User: One arginine stands out on the bacterial target, citrate lyase acyl carrier protein: it lies on a helix, and a nanobody already meets it with both an acid and an aromatic ring. I want to learn what improves that nanobody. Here are the two chains.
Target: MKINQPAVAGTLESGDVMIRIAPLDTQDIDLQINSSVEKQFGDAIRTTILDVLARYNVRGVQLNVDDKGALDCILRARLEALLARASGIPALPWEDCQ
Starting nanobody: QVQLVESGGGLVQAGGSLRLSCAASGRTSSITHMGWFRQAPGKEREFVAAINWRTGSAYYADSVKGRFTISRDNAKNTVYLQMNSLKPEDTAVYYCAADVEEVRGPGYYRLRPYWGQGTQVTVSS

This is the structural model for those sequences.
């Protein structure tokens, strides 16, 4: 999946996550995570983000994540919506947390 | 600071199988994902498969699902690609890739890709 433009998804409400993406000129991924639950769940948040990026083969991006305690499925859904917006692809199918 | 060496490529008849290996060396403790990409002549490099190094969760391109299996041996710092039911369309140079994480500060991470030199896979009809 090629990231062609900056995009934003999600909110800063409790139980949600706001994510910003922008393309880079390199193939690096620059990831910044600010989470109200960083000590308890920081590794899980990072792992989920990196797994989604790997699944869709996303490279060469800067990602800013502001987490307000989002469940894993909400984080995945927001990130997938973000990637669809930033790539110009129609919204990816995604469902409620299961 | 990570070196990747592929092996196992070659010539095979359609319907046959090959197993690719990729051994990682250097600063391998920060690898998050490893995977395989391929590039056919005149085409862009395309994703084949990836594996989360810690969890073993595997991801595949649609064109190879059900035919290819990615696996890992963390003790050997090696990833494998078992390629079954090979087709002429699978002919390409296969590149191993690793994402290596650098912690740049609290909540700041950089993932940098490293690539092998590639191994040729040729599937004759």
């Amino acid at each position: 999946m090629k990231i062609n433009q900056p995009a934003v998804a999600g909110t800063l409400e409790s139980g949600d996550v706001m994510i910003r993406i922008a393309p880079l000129d390199t193939q690096d991924i620059d990831l910044q995570i600010n989470s109200s639950v960083e000590k308890q769940f920081g590794d899980a948040i990072r792992t989920t983000i990196l797994d989604v990026l790997a699944r869709y083969n996303v490279r060469g991006v800067q990602l800013n994540v502001d987490d307000k305690g989002a469940l894993d499925c909400i984080l995945r859904a927001r990130l997938e919506a973000l990637l669809a917006r930033a790539s110009g692809i129609p919204a990816l199918p995604w469902e409620d947390c299961q | 600071q990570v070196q990747l060496v592929e092996s196992g490529g070659g010539l095979v008849q359609a319907g046959g199988s090959l197993r690719l290996s990729c051994a990682a060396s250097g600063r391998t403790s920060s690898i998050t994902h490893m995977g395989w990409f391929r590039q056919a002549p005149g085409k862009e490099r395309e994703f084949v498969a990836a594996i989360n190094w810690r969890t073993g969760s595997a991801y595949y391109a649609d064109s190879v699902k059900g035919r290819f299996t990615i696996s890992r041996d963390n003790a050997k710092n090696t990833v494998y690609l078992q390629m079954n039911s090979l087709k002429p369309e699978d002919t390409a140079v296969y590149y191993c890739a690793a994402d290596v994480e650098e912690v740049r500060g609290p909540g700041y991470y950089r993932l940098r890709p490293y690539w092998g030199q590639g191994t040729q896979v040729t599937v004759s009809s």

Model: That arginine is the target's Arg46. The nanobody's Glu101 forms a salt bridge with it, and the nanobody's Tyr109 lies against it. Nearby, the nanobody's third loop (CDR3) pairs backbone to backbone with the target strand Ile29 to Ile33, between Gly107 and Ile33, Tyr109 and Leu31, and Leu111 and Ile29. Numbers simply count along each chain, not by an antibody scheme. Every structure and every outcome we discuss is a model's computed opinion, not a laboratory measurement.

User: Tyr59 is in CDR2, against the target's Asp51 and Arg55. Is the interaction with the target likely to be reinforced by Y59V?

Model: No, it is likely undermined; the mutant is predicted to bind worse than the parent sequence, which stays as it was. Val59 still touches Arg55 but no longer reaches Asp51. The likely reason is size: valine is smaller than tyrosine and has no ring.

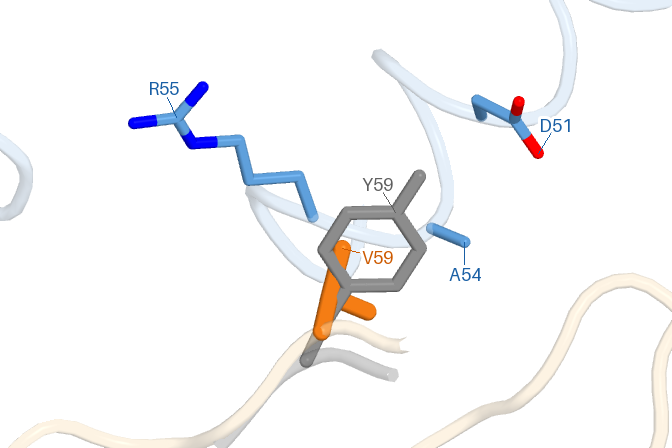
Y59V beside the target's Asp51, Ala54 and Arg55, with the old side chain in gray, the new one in orange and the target's residues in blue. Each close-up shows one of several predicted models, with close polar atoms joined by dashes; only those that persist from model to model count as bonds in the text.

User: Is Y109Q, in the middle of CDR3, tolerated without loss of affinity?

Model: No, affinity is predicted to be lost, and by a wide margin, so the mutation is dropped. Tyr109 pairs with Leu31 through its backbone and lies against Leu31, Ile33 and Arg46. With Gln109 the model can't place the nanobody reliably, so there are no new contacts to read and no clear cause to name.

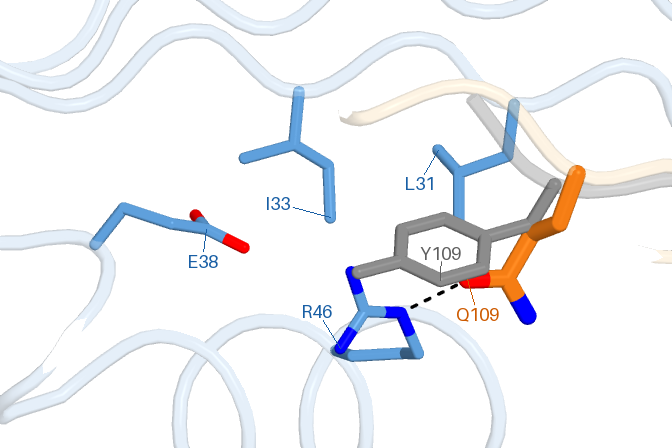
Y109Q, shown with the target's Leu31, Ile33, Glu38 and Arg46.

User: Would I regret ordering the triple mutant R110A, L111R and R112S, binding-wise?

Model: Probably; predicted binding gets much worse, and the parent sequence is kept. In the parent, Arg110 forms a salt bridge with the target's Asp30, Arg112 forms one with Asp28, and Leu111 rests on Leu50. The mutant has no dependable placement. Removing both side chains that answer the aspartates may contribute, but the three mutations can't be separated.

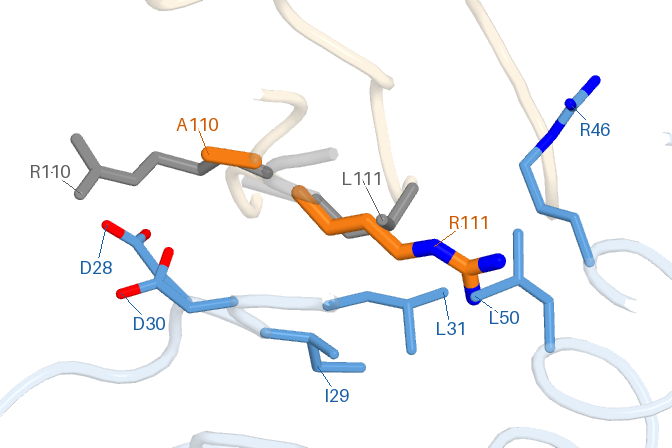
R110A and L111R laid onto the earlier design's pose, near the target's Asp28, Asp30, Arg46 and Leu50.

User: Pro113, at the end of CDR3, touches the target's Gln27. Does the P113F variant gain or lose affinity compared with the parent sequence?

Model: Neither; predicted affinity is about the same, and the mutation isn't carried forward. Phe113 leaves Gln27 and lies against Arg59 instead. One modest contact replaces another, which may be why little changes.

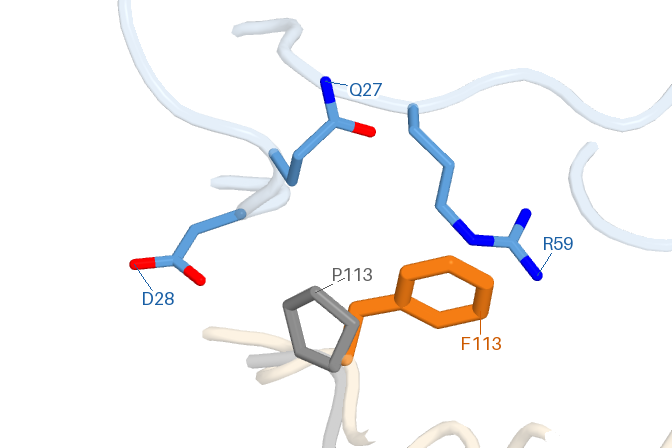
P113F with the target's Gln27, Asp28 and Arg59.

User: What is the expected outcome of R110H, taken alone?

Model: Likely improved relative to the parent sequence, so R110H is kept and joins the parent. Arg110 had a salt bridge with Asp30 and contact with Asp28. His110 is modelled with hydrogen bonds to both aspartates and still touches Asp28. Having two polar partners instead of one may be the advantage.

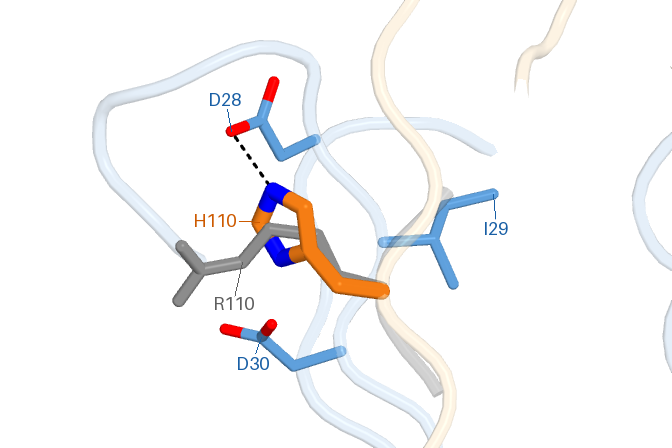
R110H facing the target's Asp28, Ile29 and Asp30.

User: Is the combination of R54L in CDR2 with G107N and Y108R in CDR3 an upgrade over the parent sequence for binding?

Model: No, it's a predicted downgrade, and none of the three is kept. Arg54 sat near the target's Arg46, an unfavorable pairing of like charges, but Leu54 finds no lasting partner. Asn107 keeps the backbone pairing with Ile33 and adds a hydrogen bond to Glu38. Arg108 gives up Tyr108's hydrogen bond to Gln32 for a salt bridge with Asp30, while His110 loses its own hydrogen bond to Asp30. Perhaps Arg108 and His110 compete for that acid, though the mixture doesn't prove it.

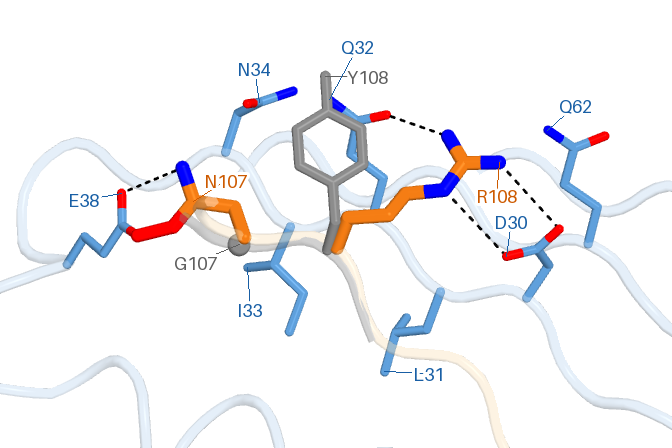
G107N and Y108R near the target's Asp30, Gln32, Ile33 and Glu38.

User: Now N52L in CDR2, with Y108H and L111Y in CDR3. Is the interaction likely to be reinforced?

Model: Yes, likely reinforced; the mutant is predicted to bind better, and all three mutations enter the parent sequence. Leu52 rests on Asp51, where Asn52 had a hydrogen bond. His108 exchanges Gln32 for a hydrogen bond to Asp30. Tyr111 keeps the backbone pairing with Ile29 and the contacts with Ile29 and Leu50, and adds Leu31. Elsewhere, Tyr59 gains a hydrogen bond to Asp51, while His33 loses its contacts with Asp51 and Ala54. Tyrosine's larger aromatic surface may suit the nonpolar Leu31 and Leu50, but the credit is shared among the three.

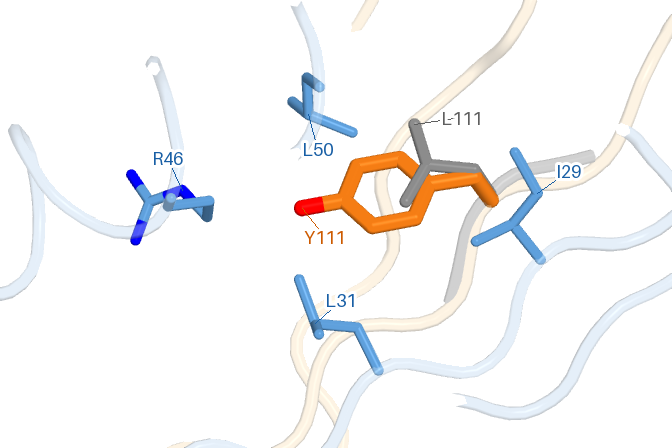
L111Y against the target's Ile29, Leu31, Arg46 and Leu50.

User: Is L52H tolerated without loss of affinity?

Model: No, some affinity is predicted to be lost, so Leu52 stays. His52 gives up the contact with Asp51 and only grazes Thr47. Arg112 and Pro113 pick up contacts with Asp28 and Arg59, evidently without making up for it. Leucine's nonpolar surface is probably what this position misses.

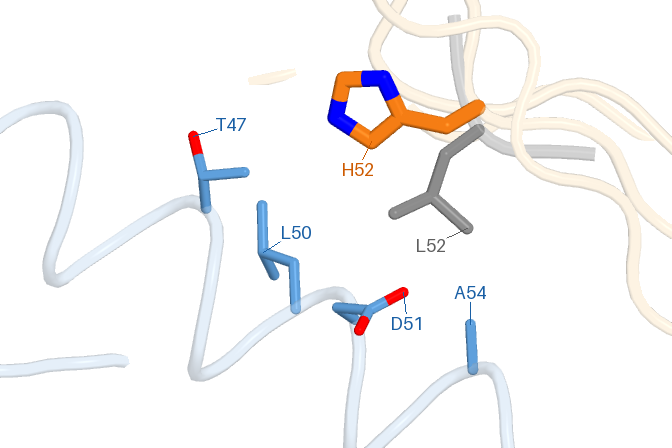
L52H with the target's Thr47, Leu50, Asp51 and Ala54.

User: Back at position 113, is P113K something I'd regret ordering, binding-wise?

Model: Probably; predicted binding gets worse, and the proline remains. Pro113 now touches both Gln27 and Asp28. Lys113 leaves them and sits against Arg59, so two positive charges face each other. That repulsion is the likely problem.

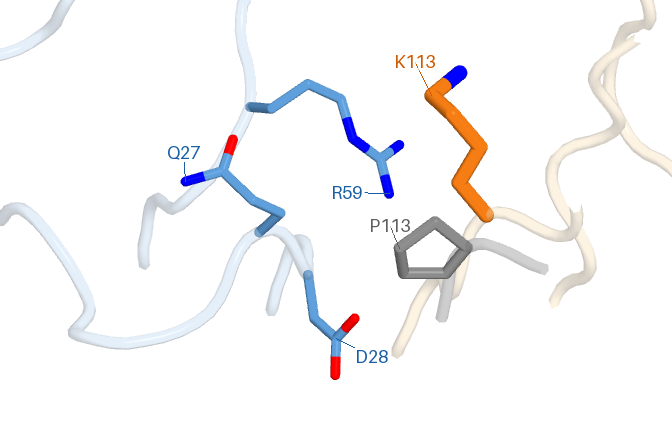
P113K with the target's Gln27, Asp28 and Arg59.

User: Does the S57V, R112Q and P113T variant gain or lose affinity compared with the parent sequence?

Model: It is predicted to lose a great deal, and the parent sequence is unchanged. Position 57, in CDR2, only grazes Asp51 with either side chain. Gln112 still touches Asp28 but has no charge for the salt bridge Arg112 made. Thr113 swaps Gln27 and Asp28 for a hydrogen bond to Arg59. The lost charge opposite Asp28 is a plausible contributor, but nothing here isolates it.

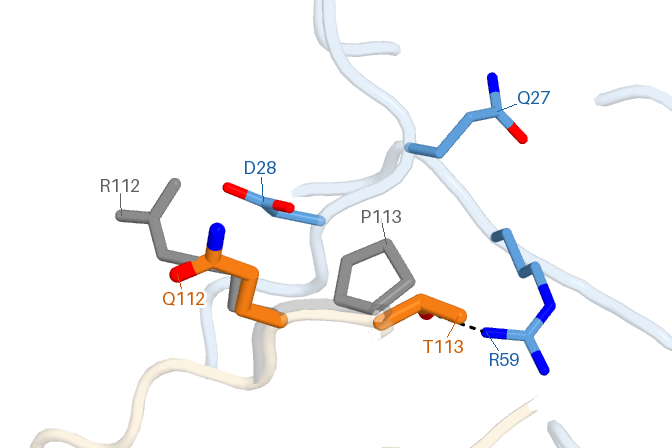
R112Q and P113T with the target's Gln27, Asp28 and Arg59.

User: What is the expected outcome of Y59W together with G107S?

Model: Likely much impaired relative to the parent sequence, so both mutations are set aside. Tyr59 had a hydrogen bond to Asp51 and touched Asp51, Ala54 and Arg55; Trp59 keeps only Ala54, with a hydrogen bond to its backbone. Ser107 retains the pairing with Ile33 and gains a hydrogen bond to Glu38, but the backbone hydrogen bonds from Pro106 and residue 107 to Gln32 disappear. Losing Asp51 may matter, though the two mutations came together.

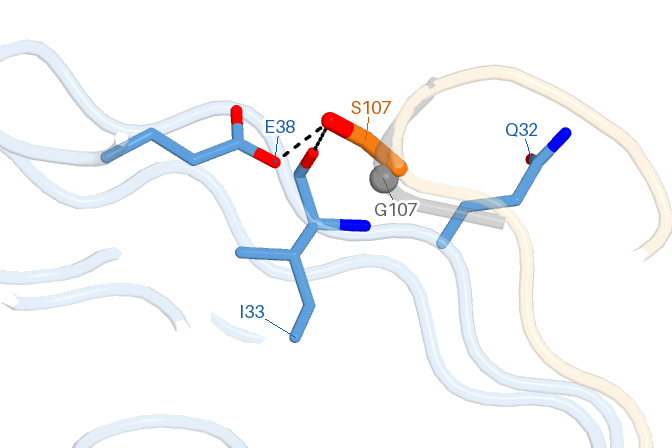
G107S near the target's Gln32, Ile33 and Glu38.

User: Tyr109 now has a hydrogen bond to Arg46 as well. Is Y109F an upgrade over the parent sequence for binding?

Model: No, it's a sideways move, with predicted binding about the same, and Tyr109 stays. Phe109 keeps the backbone pairing with Leu31 and the contact with Arg46, but loses Ile33 and the hydrogen bond. The tyrosine's hydroxyl therefore seems dispensable.

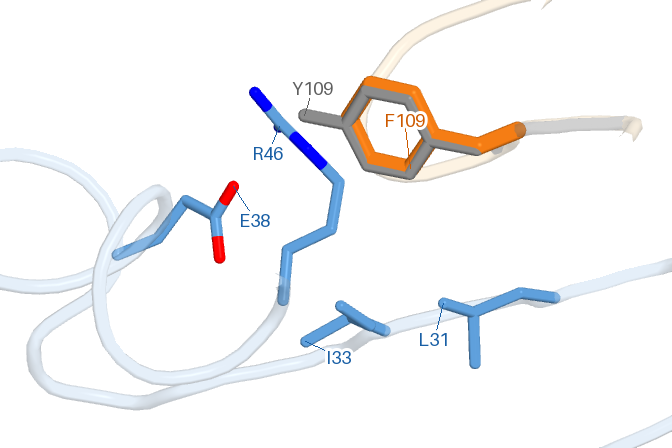
Y109F with the target's Leu31, Ile33, Glu38 and Arg46.

User: Suppose position 109 becomes acidic instead: Y109D, with T55N in CDR2. Is the interaction likely to be reinforced?

Model: No, it is likely undermined, and severely by the model's estimate; neither mutation is kept. Asn55 merely brushes Thr47, as Thr55 did. Asp109 keeps the backbone pairing with Leu31 and forms a salt bridge with Arg46, but Glu101 loses its own salt bridge with that arginine. These contacts don't account for so large a drop.

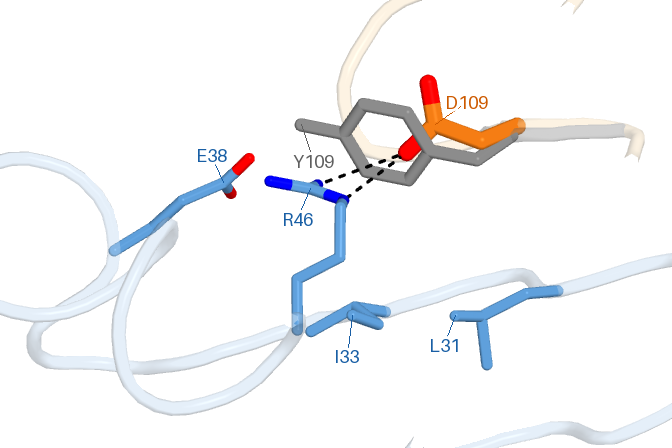
Y109D with the target's Leu31, Ile33, Glu38 and Arg46.

User: Is Y109D tolerated when it comes with E101K and R104N, also in CDR3?

Model: No, affinity is predicted to be lost heavily, and the parent sequence stands. Glu101 had a salt bridge with Arg46, and Arg104 was only at the fringe of Asp30. The mutant can't be placed with confidence, so its contacts are unknown. Lysine in place of Glu101 offers Arg46 a like charge, which may hurt, but the three effects are entangled.

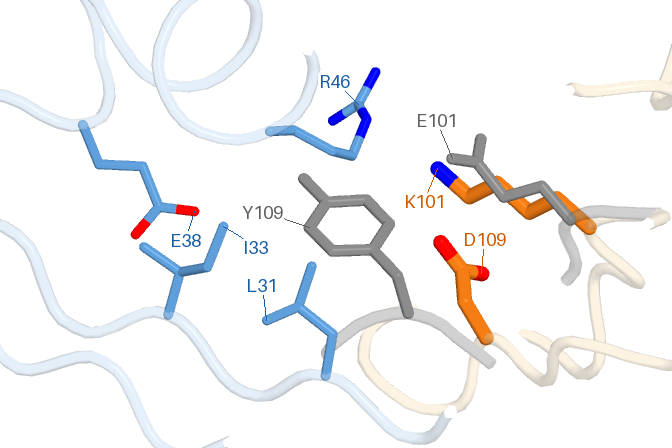
E101K and Y109D laid onto the earlier design's pose, near the target's Leu31, Ile33, Glu38 and Arg46.

User: What about L52N, which restores the original asparagine? Would I regret ordering it, binding-wise?

Model: Probably; predicted binding gets worse, and Leu52 is retained. Asn52 regains a hydrogen bond to Asp51, and so does His33, yet the result is still poorer. As with L52H, a polar side chain seems a weak substitute for leucine's nonpolar one. This also suggests that N52L contributed to the earlier gain.

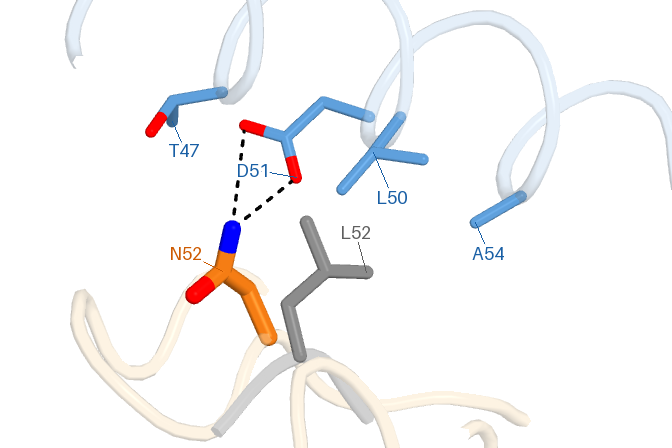
L52N with the target's Thr47, Leu50, Asp51 and Ala54.

User: Does the H33Q and Y109T variant gain or lose affinity compared with the parent sequence? His33, in CDR1, has no lasting partner there.

Model: It is predicted to gain affinity, and both mutations are carried forward. Gln33 makes only slight contact with Ala54 and Arg59. Thr109 keeps the backbone pairing with Leu31 and the contact with Arg46, but gives up Ile33 and the hydrogen bond to Arg46. Glu101's salt bridge with Arg46 goes too, while Arg54 is no longer crowded against that arginine. Leu52 now also reaches Ala54, a nonpolar match that may help. The contacts don't show which mutation matters more.

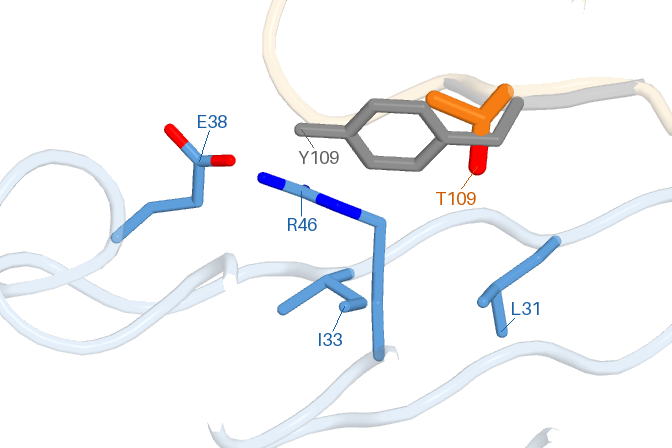
Y109T with the target's Leu31, Ile33, Glu38 and Arg46.

User: With those changes in the parent sequence, what is the expected outcome of Y59V?

Model: Likely impaired relative to the parent sequence, so Tyr59 stays. Val59 still touches Ala54 and Arg55 but loses both the hydrogen bond and the contact with Asp51, and Leu52 loses Ala54. Valine has no hydroxyl to replace tyrosine's, a likely part of the cost.

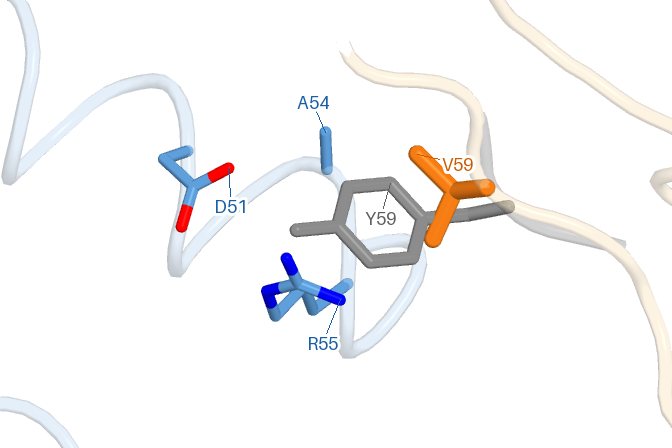
Y59V with the target's Asp51, Ala54 and Arg55.

User: Which sequence is the overall best, then?

Model: It is the parent sequence just used, with H33Q, N52L, Y108H, Y109T, R110H and L111Y relative to the start. It is predicted to bind far better than the starting nanobody.
Final nanobody: QVQLVESGGGLVQAGGSLRLSCAASGRTSSITQMGWFRQAPGKEREFVAAILWRTGSAYYADSVKGRFTISRDNAKNTVYLQMNSLKPEDTAVYYCAADVEEVRGPGHTHYRPYWGQGTQVTVSS

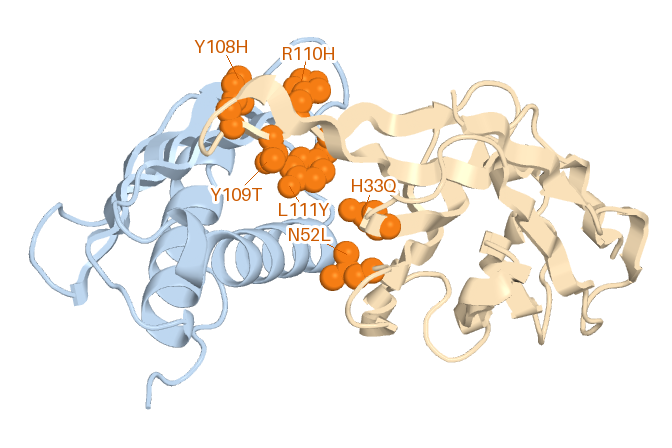
The whole final complex, with the target in pale blue, the nanobody in pale orange and the side chains that differ from the start as orange spheres.

User: So what does this target want from a binder?

Model: The predictions favor a CDR3 that pairs with the strand Ile29 to Ile33 through residues 107, 109 and 111, with side chains chosen for what lies beside each. Opposite Asp28 and Asp30, they favor histidine at 110; histidine at 108 and arginine at 112 fit the same acidic patch, though neither was tested alone. Tyrosine at 111 meets Ile29, Leu31 and Leu50, and came in with a winning group.

On the helix, position 59 favors tyrosine, which reaches Asp51, Ala54 and Arg55; valine fell short twice, and tryptophan failed alongside another mutation. Position 52 favors leucine over histidine or asparagine, even though asparagine can hydrogen-bond to Asp51.

Position 109 is subtler. Phenylalanine matches tyrosine, and threonine did well alongside H33Q, but glutamine fared badly, as did aspartate in both combinations. A salt bridge with Arg46 is thus no guarantee of a better prediction. At 113, avoid lysine near Arg59; proline is a sound default, and phenylalanine is about equal. Glycine at 107 is also the safer choice, since both replacements came in losing combinations, though neither was isolated.